The target is a NUDIX family hydrolase from Peptostreptococcus.

Target sequence: MKFTLCYLIRDGKYLMLHRTKKEVDVNKGKWIGVGGKLEEDETPAQGIVREIKEETGYDAHDCIFRGVVVFKYNNNPPEDMYLFTCQDFSGSQKICDEGDLAWVDIDKIEDLNIWDGDRIFHRLLREGKGLGEDKIYLTLDYKDDVLMSDKLEYRKDLI

Starting minibinder sequence: DQAELLQRLEEAAVAYMREHKVTDADEAAEVFVRFAKELGVKNYGLHFQFFMRRTKPLRRELR

Every structure and outcome described here is a computational prediction, and none rests on a binding measurement.

What does H47→F do to the starting design, our first incumbent? H47 sits in the binder's third helix, where it rests against the target's Y73.

Result: The replacement is expected to hurt, so the starting design stays. The binder shifts to a different pose, in which F47 has no consistent partner on the target. Histidine's smaller, polar ring may suit this spot better than a purely hydrophobic one, though the change of pose makes a local cause hard to isolate.

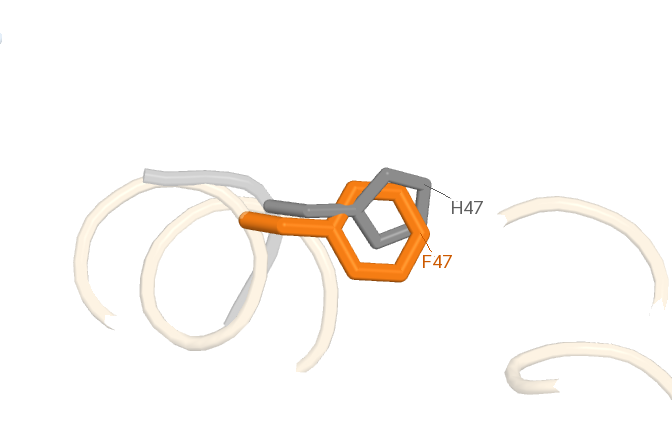
H47→F with the old binder laid onto the new pose, the old side chain in gray and the new in orange; target residues, blue in these close-ups, are too distant to be drawn here. The close-ups each come from a single predicted structure, whose polar contacts are dashed; a bond that most other predictions lack is treated as absent in the text.

How does the binder take M52→H? This methionine, also in the third helix, lies against the target's R19.

Result: No real change is expected, and M52 is kept. H52 hydrogen-bonds to the target's R19 and E98, and the binder's D26 gains a salt bridge to R19, while its F48 loses touch with the target's K28. New polar contacts may only repay the cost of taking those groups out of water.

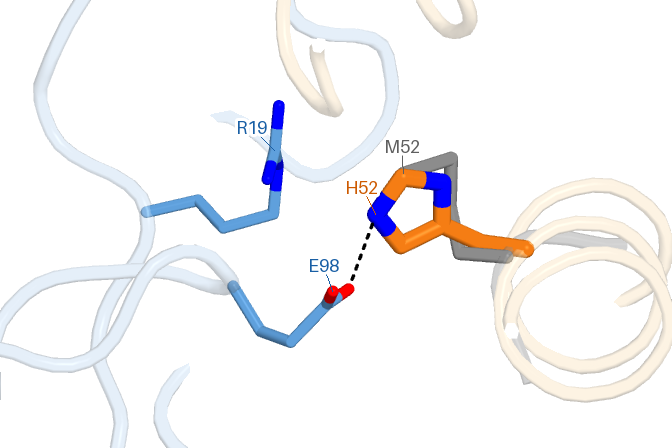
M52→H beside the target's R19 and E98.

What about Y44→H, near the start of the third helix? The tyrosine makes a hydrogen bond to the target's D25.

Result: This should make little difference, so the incumbent stands. H44 makes a backbone hydrogen bond with the target's D145 in place of the bond to D25. With small contacts also shifting elsewhere, it looks like an even trade.

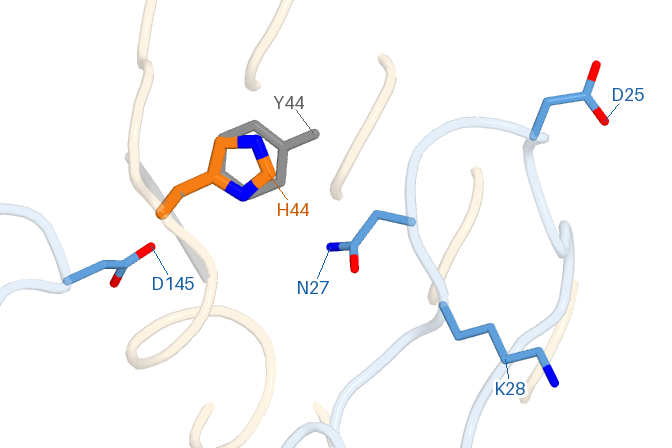
Y44→H with the target's D25, N27, K28 and D145.

What happens with R60→V, toward the far end of that helix? R60 forms salt bridges with the target's E39 and E54, but also lies near the positive charge of the target's R50.

Result: Valine is expected to hurt badly, and it is dropped. The binder can no longer be placed on the target with any certainty, so there are no new contacts to interpret. Lost charge pairing could contribute, as could the poor fit of a beta-branched residue in a helix, but neither cause is established.

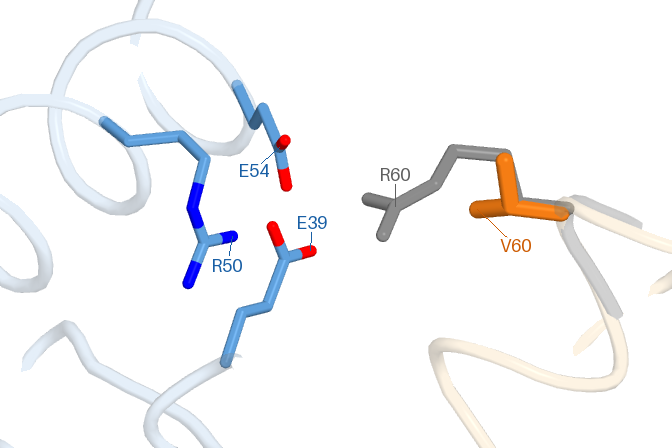
R60→V laid onto the earlier design's pose, with the target's E39, R50 and E54.

How does Q2→R fare in the binder's first helix? The glutamine only grazes the target's N74 and D144.

Result: This design is expected to hurt binding a great deal, and Q2 stays. No reliable arrangement of the complex emerges. The glutamine's faint contacts do not explain so large an effect.

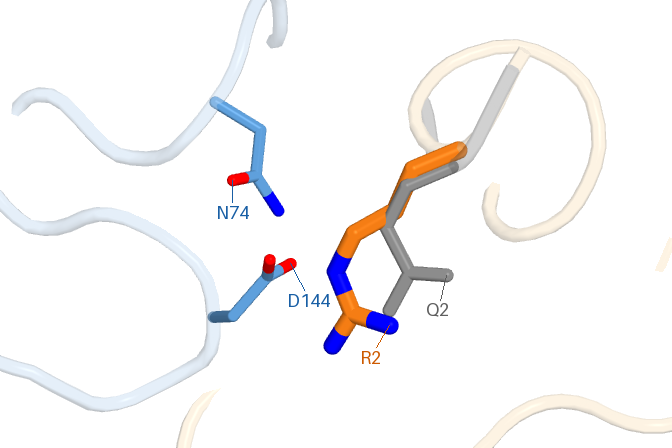
Q2→R laid onto the earlier design's pose, with the target's N74 and D144.

What does removing a side chain with N43→G do? N43 sits in the loop leading into the binder's third helix and leans on the target's D144.

Result: Glycine is expected to help, and this design becomes the incumbent. G43 itself only brushes the target's N74, D144 and D145. Elsewhere, the binder's Q2, Y44 and L46 gain contacts with the target's N74, V26 and F71 respectively, while its F48 leaves the target's K28. A smaller, more flexible loop residue may let the neighboring helix settle more snugly.

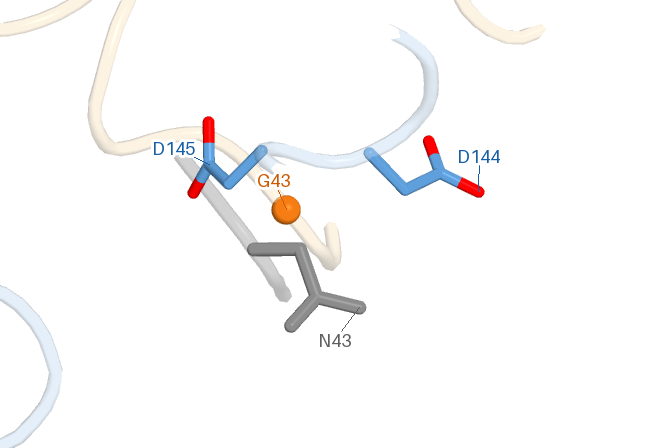
N43→G next to the target's D144 and D145.

What comes of R53→W, midway along the third helix? In the incumbent, R53 touches the target's F3 and G36 and hydrogen-bonds to the backbone of its G33.

Result: The tryptophan is expected to help, and it joins G43 in the new incumbent. W53 nestles among the target's F3, L5, G35, G36 and M81 and hydrogen-bonds to the G35 backbone. The binder's H47 also gains a hydrogen bond to the target's N76. This largely nonpolar pocket probably prefers a broad aromatic ring to a charge, and the indole can still donate a hydrogen bond.

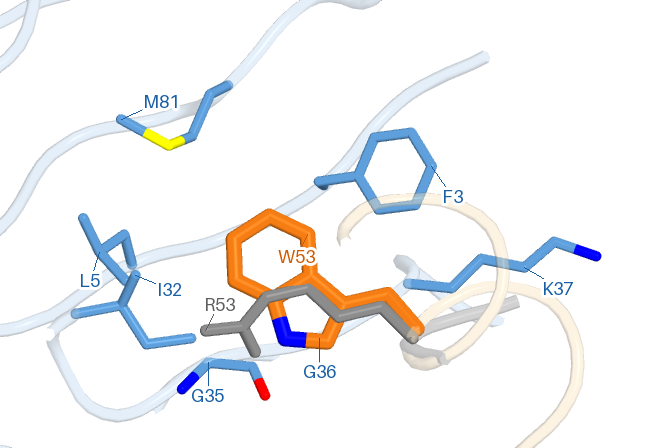
R53→W among the target's F3, L5, I32, G35, G36, K37 and M81.

What does Q2→R do in a binder that carries N43→G/R53→W? Here, Q2 makes a hydrogen bond to the target's D144.

Result: This time the expected effect is neutral, and the incumbent keeps Q2. R2 lies against the target's N74 and forms a salt bridge with D144, exchanging one polar link for another. The same replacement was very damaging in the starting design, so perhaps a better anchored binder is harder to unsettle.

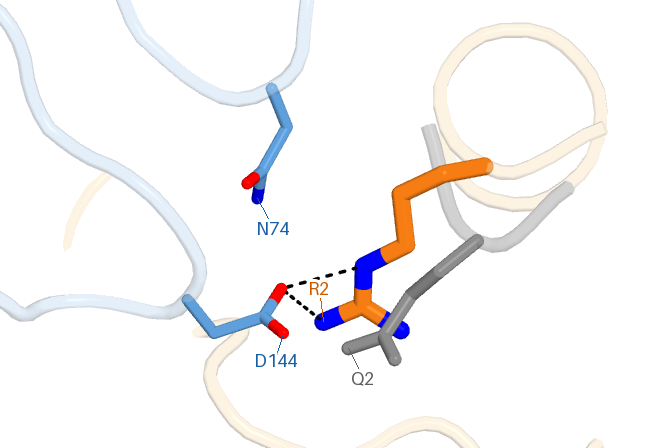
Q2→R with the target's N74 and D144.

Does D1→N, which removes a negative charge at the binder's N-terminus, change anything? D1 has no lasting contact with the target.

Result: It is expected neither to help nor to hurt, and is not carried forward. N1 finds no regular partner either, which probably explains the indifference. Further off, the binder's E30 picks up the target's E23, while its V33 lets go of the target's V24.

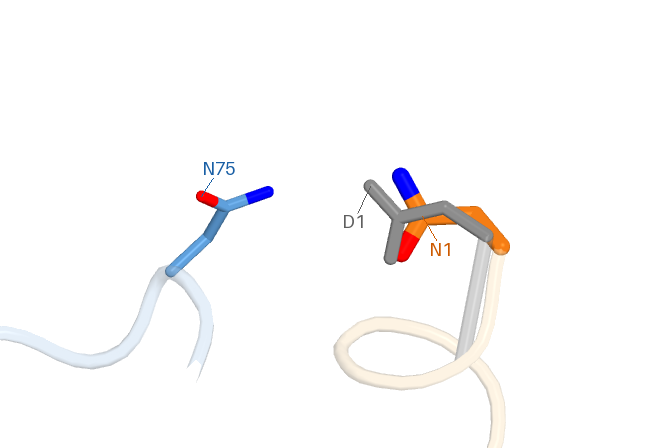
D1→N near the target's N75.

How does the binder's second helix respond to A25→P? A25 makes a backbone hydrogen bond with the target's R19 and touches its E98.

Result: Predicted binding stays about level, so alanine remains. P25 sits against the target's D97 and E98 without the bond to R19, and the binder's H47 loses its bond to the target's N76. Proline is often tolerated near the beginning of a helix, which may be why it costs so little here.

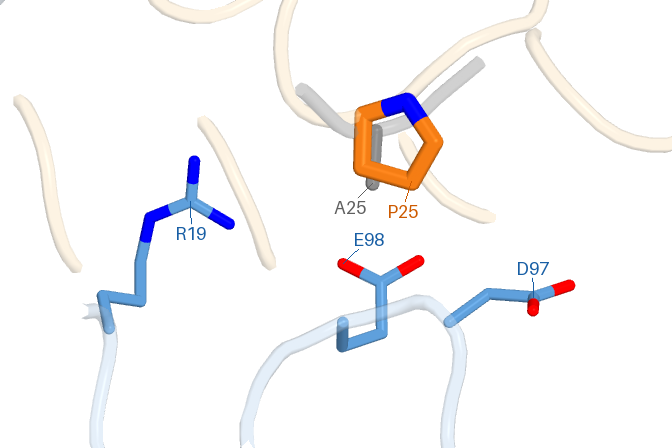
A25→P with the target's R19, D97 and E98.

What if position 52 shrinks, with M52→S? In the incumbent, the methionine makes only glancing contact with the target's R19 and E98.

Result: Little change is expected, and M52 stays again. Serine skims the same residues. The binder's K56 trades its salt bridge to the target's E54 for a hydrogen bond to the target's G35 backbone, and its H47 loses the bond to the target's N76. With histidine and serine both tolerated, position 52 seems to carry little of the interface.

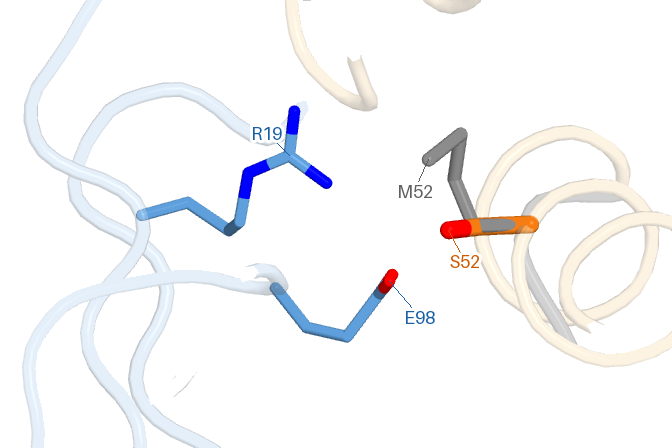
M52→S beside the target's R19 and E98.

What is the effect of a longer side chain, V33→M, in the second helix? The binder's V33 rests against the target's V24.

Result: The two designs are expected to perform alike, so valine is kept. M33 reaches the target's V26 instead of V24, apparently swapping one modest hydrophobic contact for another.

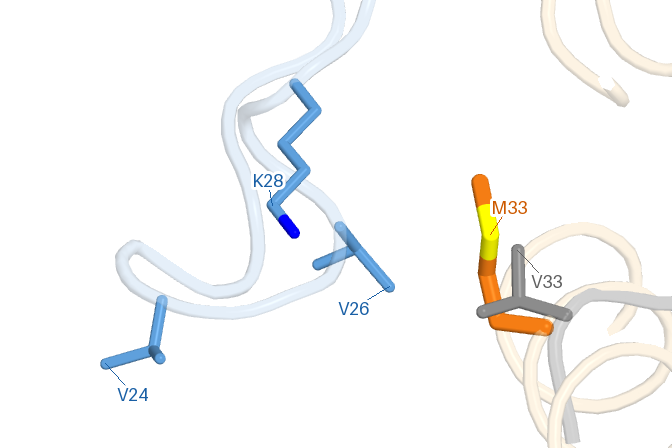
V33→M with the target's V24, V26 and K28.

And what of an aromatic ring at the same spot, V33→F? The starting point is again the valine touching the target's V24.

Result: Phenylalanine is expected to hurt, and the incumbent holds. F33 meets the target's E23 in place of V24, and the binder's L46 loses its backbone hydrogen bond with the target's D145. Unlike flexible methionine, the rigid ring may be hard to accommodate without nudging the binder and disturbing contacts some way off.

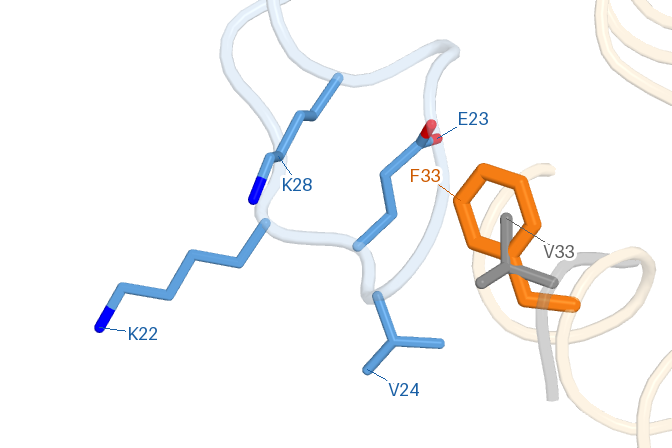
V33→F with the target's K22, E23, V24 and K28.

What follows from L46→A, early in the third helix? L46 sits among the target's F71, Y73, W115 and Y142, and makes a backbone hydrogen bond with its D145.

Result: This is expected to hurt severely, so leucine stays. A46 touches the target's Y73 and D145 and has backbone hydrogen bonds with both, but no longer reaches F71, W115 or Y142. Along the helix, the binder's Q49, K56 and R60 lose polar links to the target's W115, E54 and E39 respectively. New contacts, including a salt bridge from the binder's K37 to the target's D25, do not compensate. Leucine probably anchors the helix by filling an aromatic pocket that a methyl group leaves mostly empty.

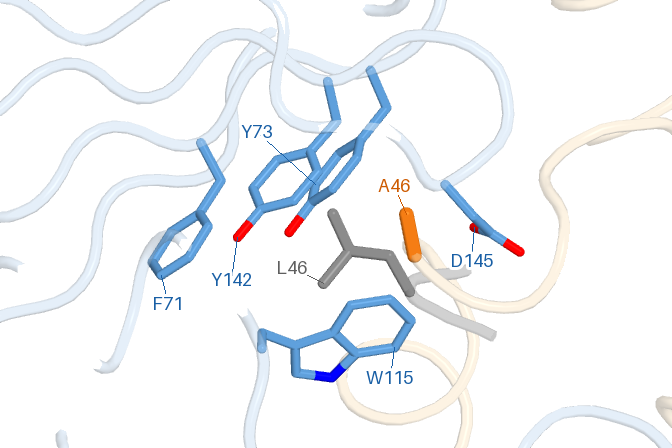
L46→A among the target's F71, Y73, W115, Y142 and D145.

How does a negative charge fare at position 33, with V33→E? The valine it replaces has a nonpolar contact with the target's V24.

Result: The expected outcome is a draw, and V33 remains. E33 touches the target's V24 and V26, while the binder's K56 exchanges its bridge to the target's E54 for a bond to the target's G35 backbone. Like methionine, glutamate is flexible, which suggests that shape matters more than charge here.

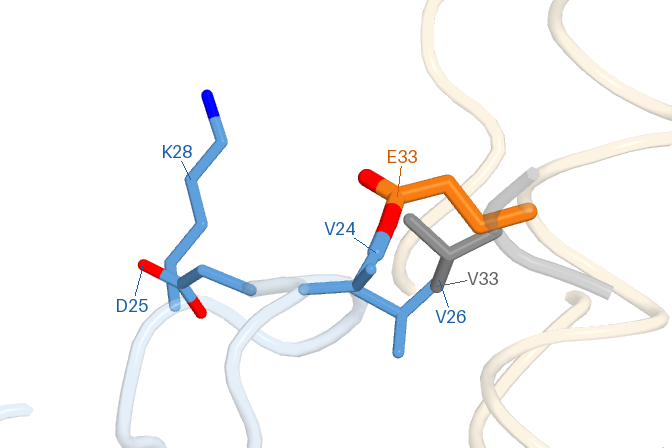
V33→E with the target's V24, D25, V26 and K28.

Does E27→Y, elsewhere in the binder's second helix, make a difference? E27 has no persistent partner on the target.

Result: No appreciable effect is expected, and the incumbent is unchanged. Y27 does not engage the target either. An aromatic ring presumably has little to offer where there is no surface for it to meet.

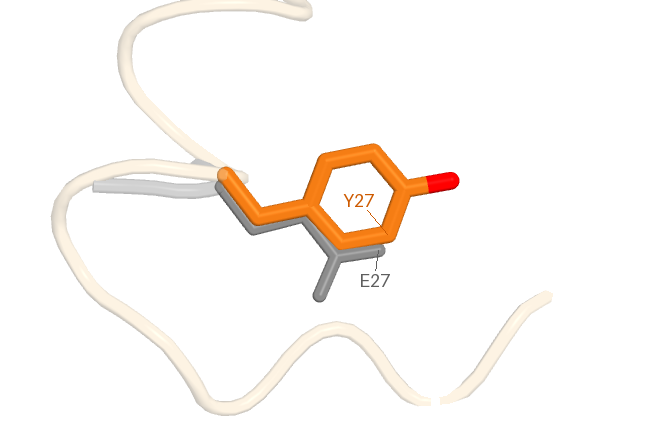
E27→Y, with no target residue near enough to be drawn.

What does a short, neutral polar side chain do in R60→N? The arginine still pairs with the target's E39 and E54, close to the like charge of its R50.

Result: Asparagine is expected to leave binding much as it is, and R60 is retained. N60 has no stable contact with the target, while the binder's H47 gains one with the target's N74. The salt bridges at position 60 therefore look dispensable in this incumbent, perhaps because repulsion from R50 offsets them. The earlier damage from valine could reflect that particular side chain or a more fragile starting design, and these comparisons cannot separate the two.

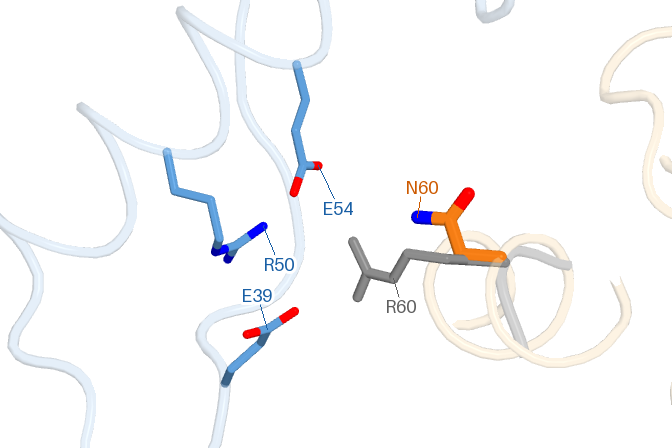
R60→N with the target's E39, R50 and E54.

What happens when K56→E reverses a charge in the third helix? K56 forms salt bridges with the target's E51, E54 and E55 and lies against its E98.

Result: The reversal is expected to hurt, so lysine stays. E56 still touches E98, but it now puts a negative charge close to all of those glutamates. Attraction turning into repulsion is the likely cause.

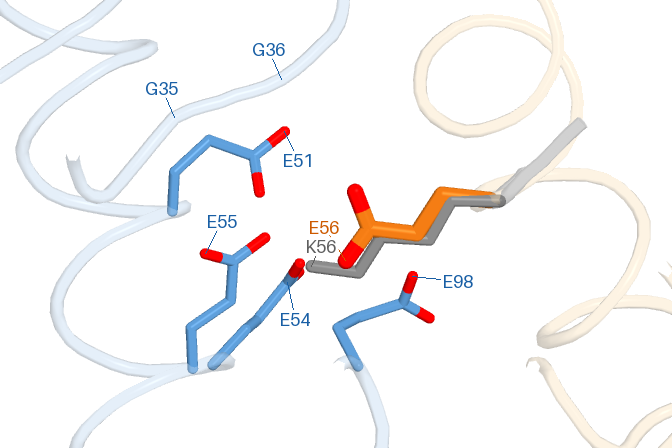
K56→E with the target's G35, G36, E51, E54, E55 and E98.

The best design overall carries N43→G/R53→W. It is predicted to bind far better than the starting design, and its interface is modelled with confidence.

Final sequence: DQAELLQRLEEAAVAYMREHKVTDADEAAEVFVRFAKELGVKGYGLHFQFFMWRTKPLRRELR

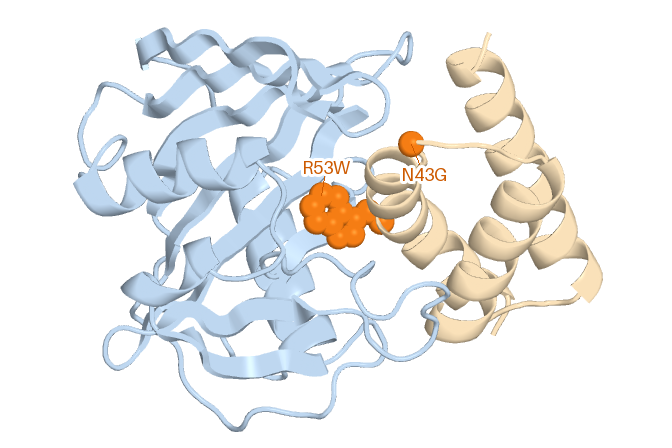
The whole final complex, with the target in pale blue, the binder in pale orange and the replacements N43→G/R53→W as orange spheres.

For this target, the predictions favor a binder whose third helix combines hydrophobic anchors with a well placed positive charge. Position 46 needs enough nonpolar bulk, as leucine has, to reach the target's F71, Y73, W115 and Y142. Position 53 does better with tryptophan than arginine in the pocket lined by the target's F3, L5 and M81. At 56, lysine suits the acidic cluster of the target's E51, E54 and E55. Glycine is favored at 43, just before the helix, and histidine over phenylalanine at 47. The binder's F50 and R54 also contact the target around its F3, Y73 and E79, though no replacement tests them.

The changes to avoid are shrinking the binder's L46 to alanine, putting an acid at 56 and forcing a rigid ring into 33. Binder positions 1, 25, 27, 44 and 52 accept the replacements tried without a predicted gain. Positions 2 and 60 call for more care: the changes tried there are very damaging in the starting design, while those tried with G43 and W53 in place are tolerated.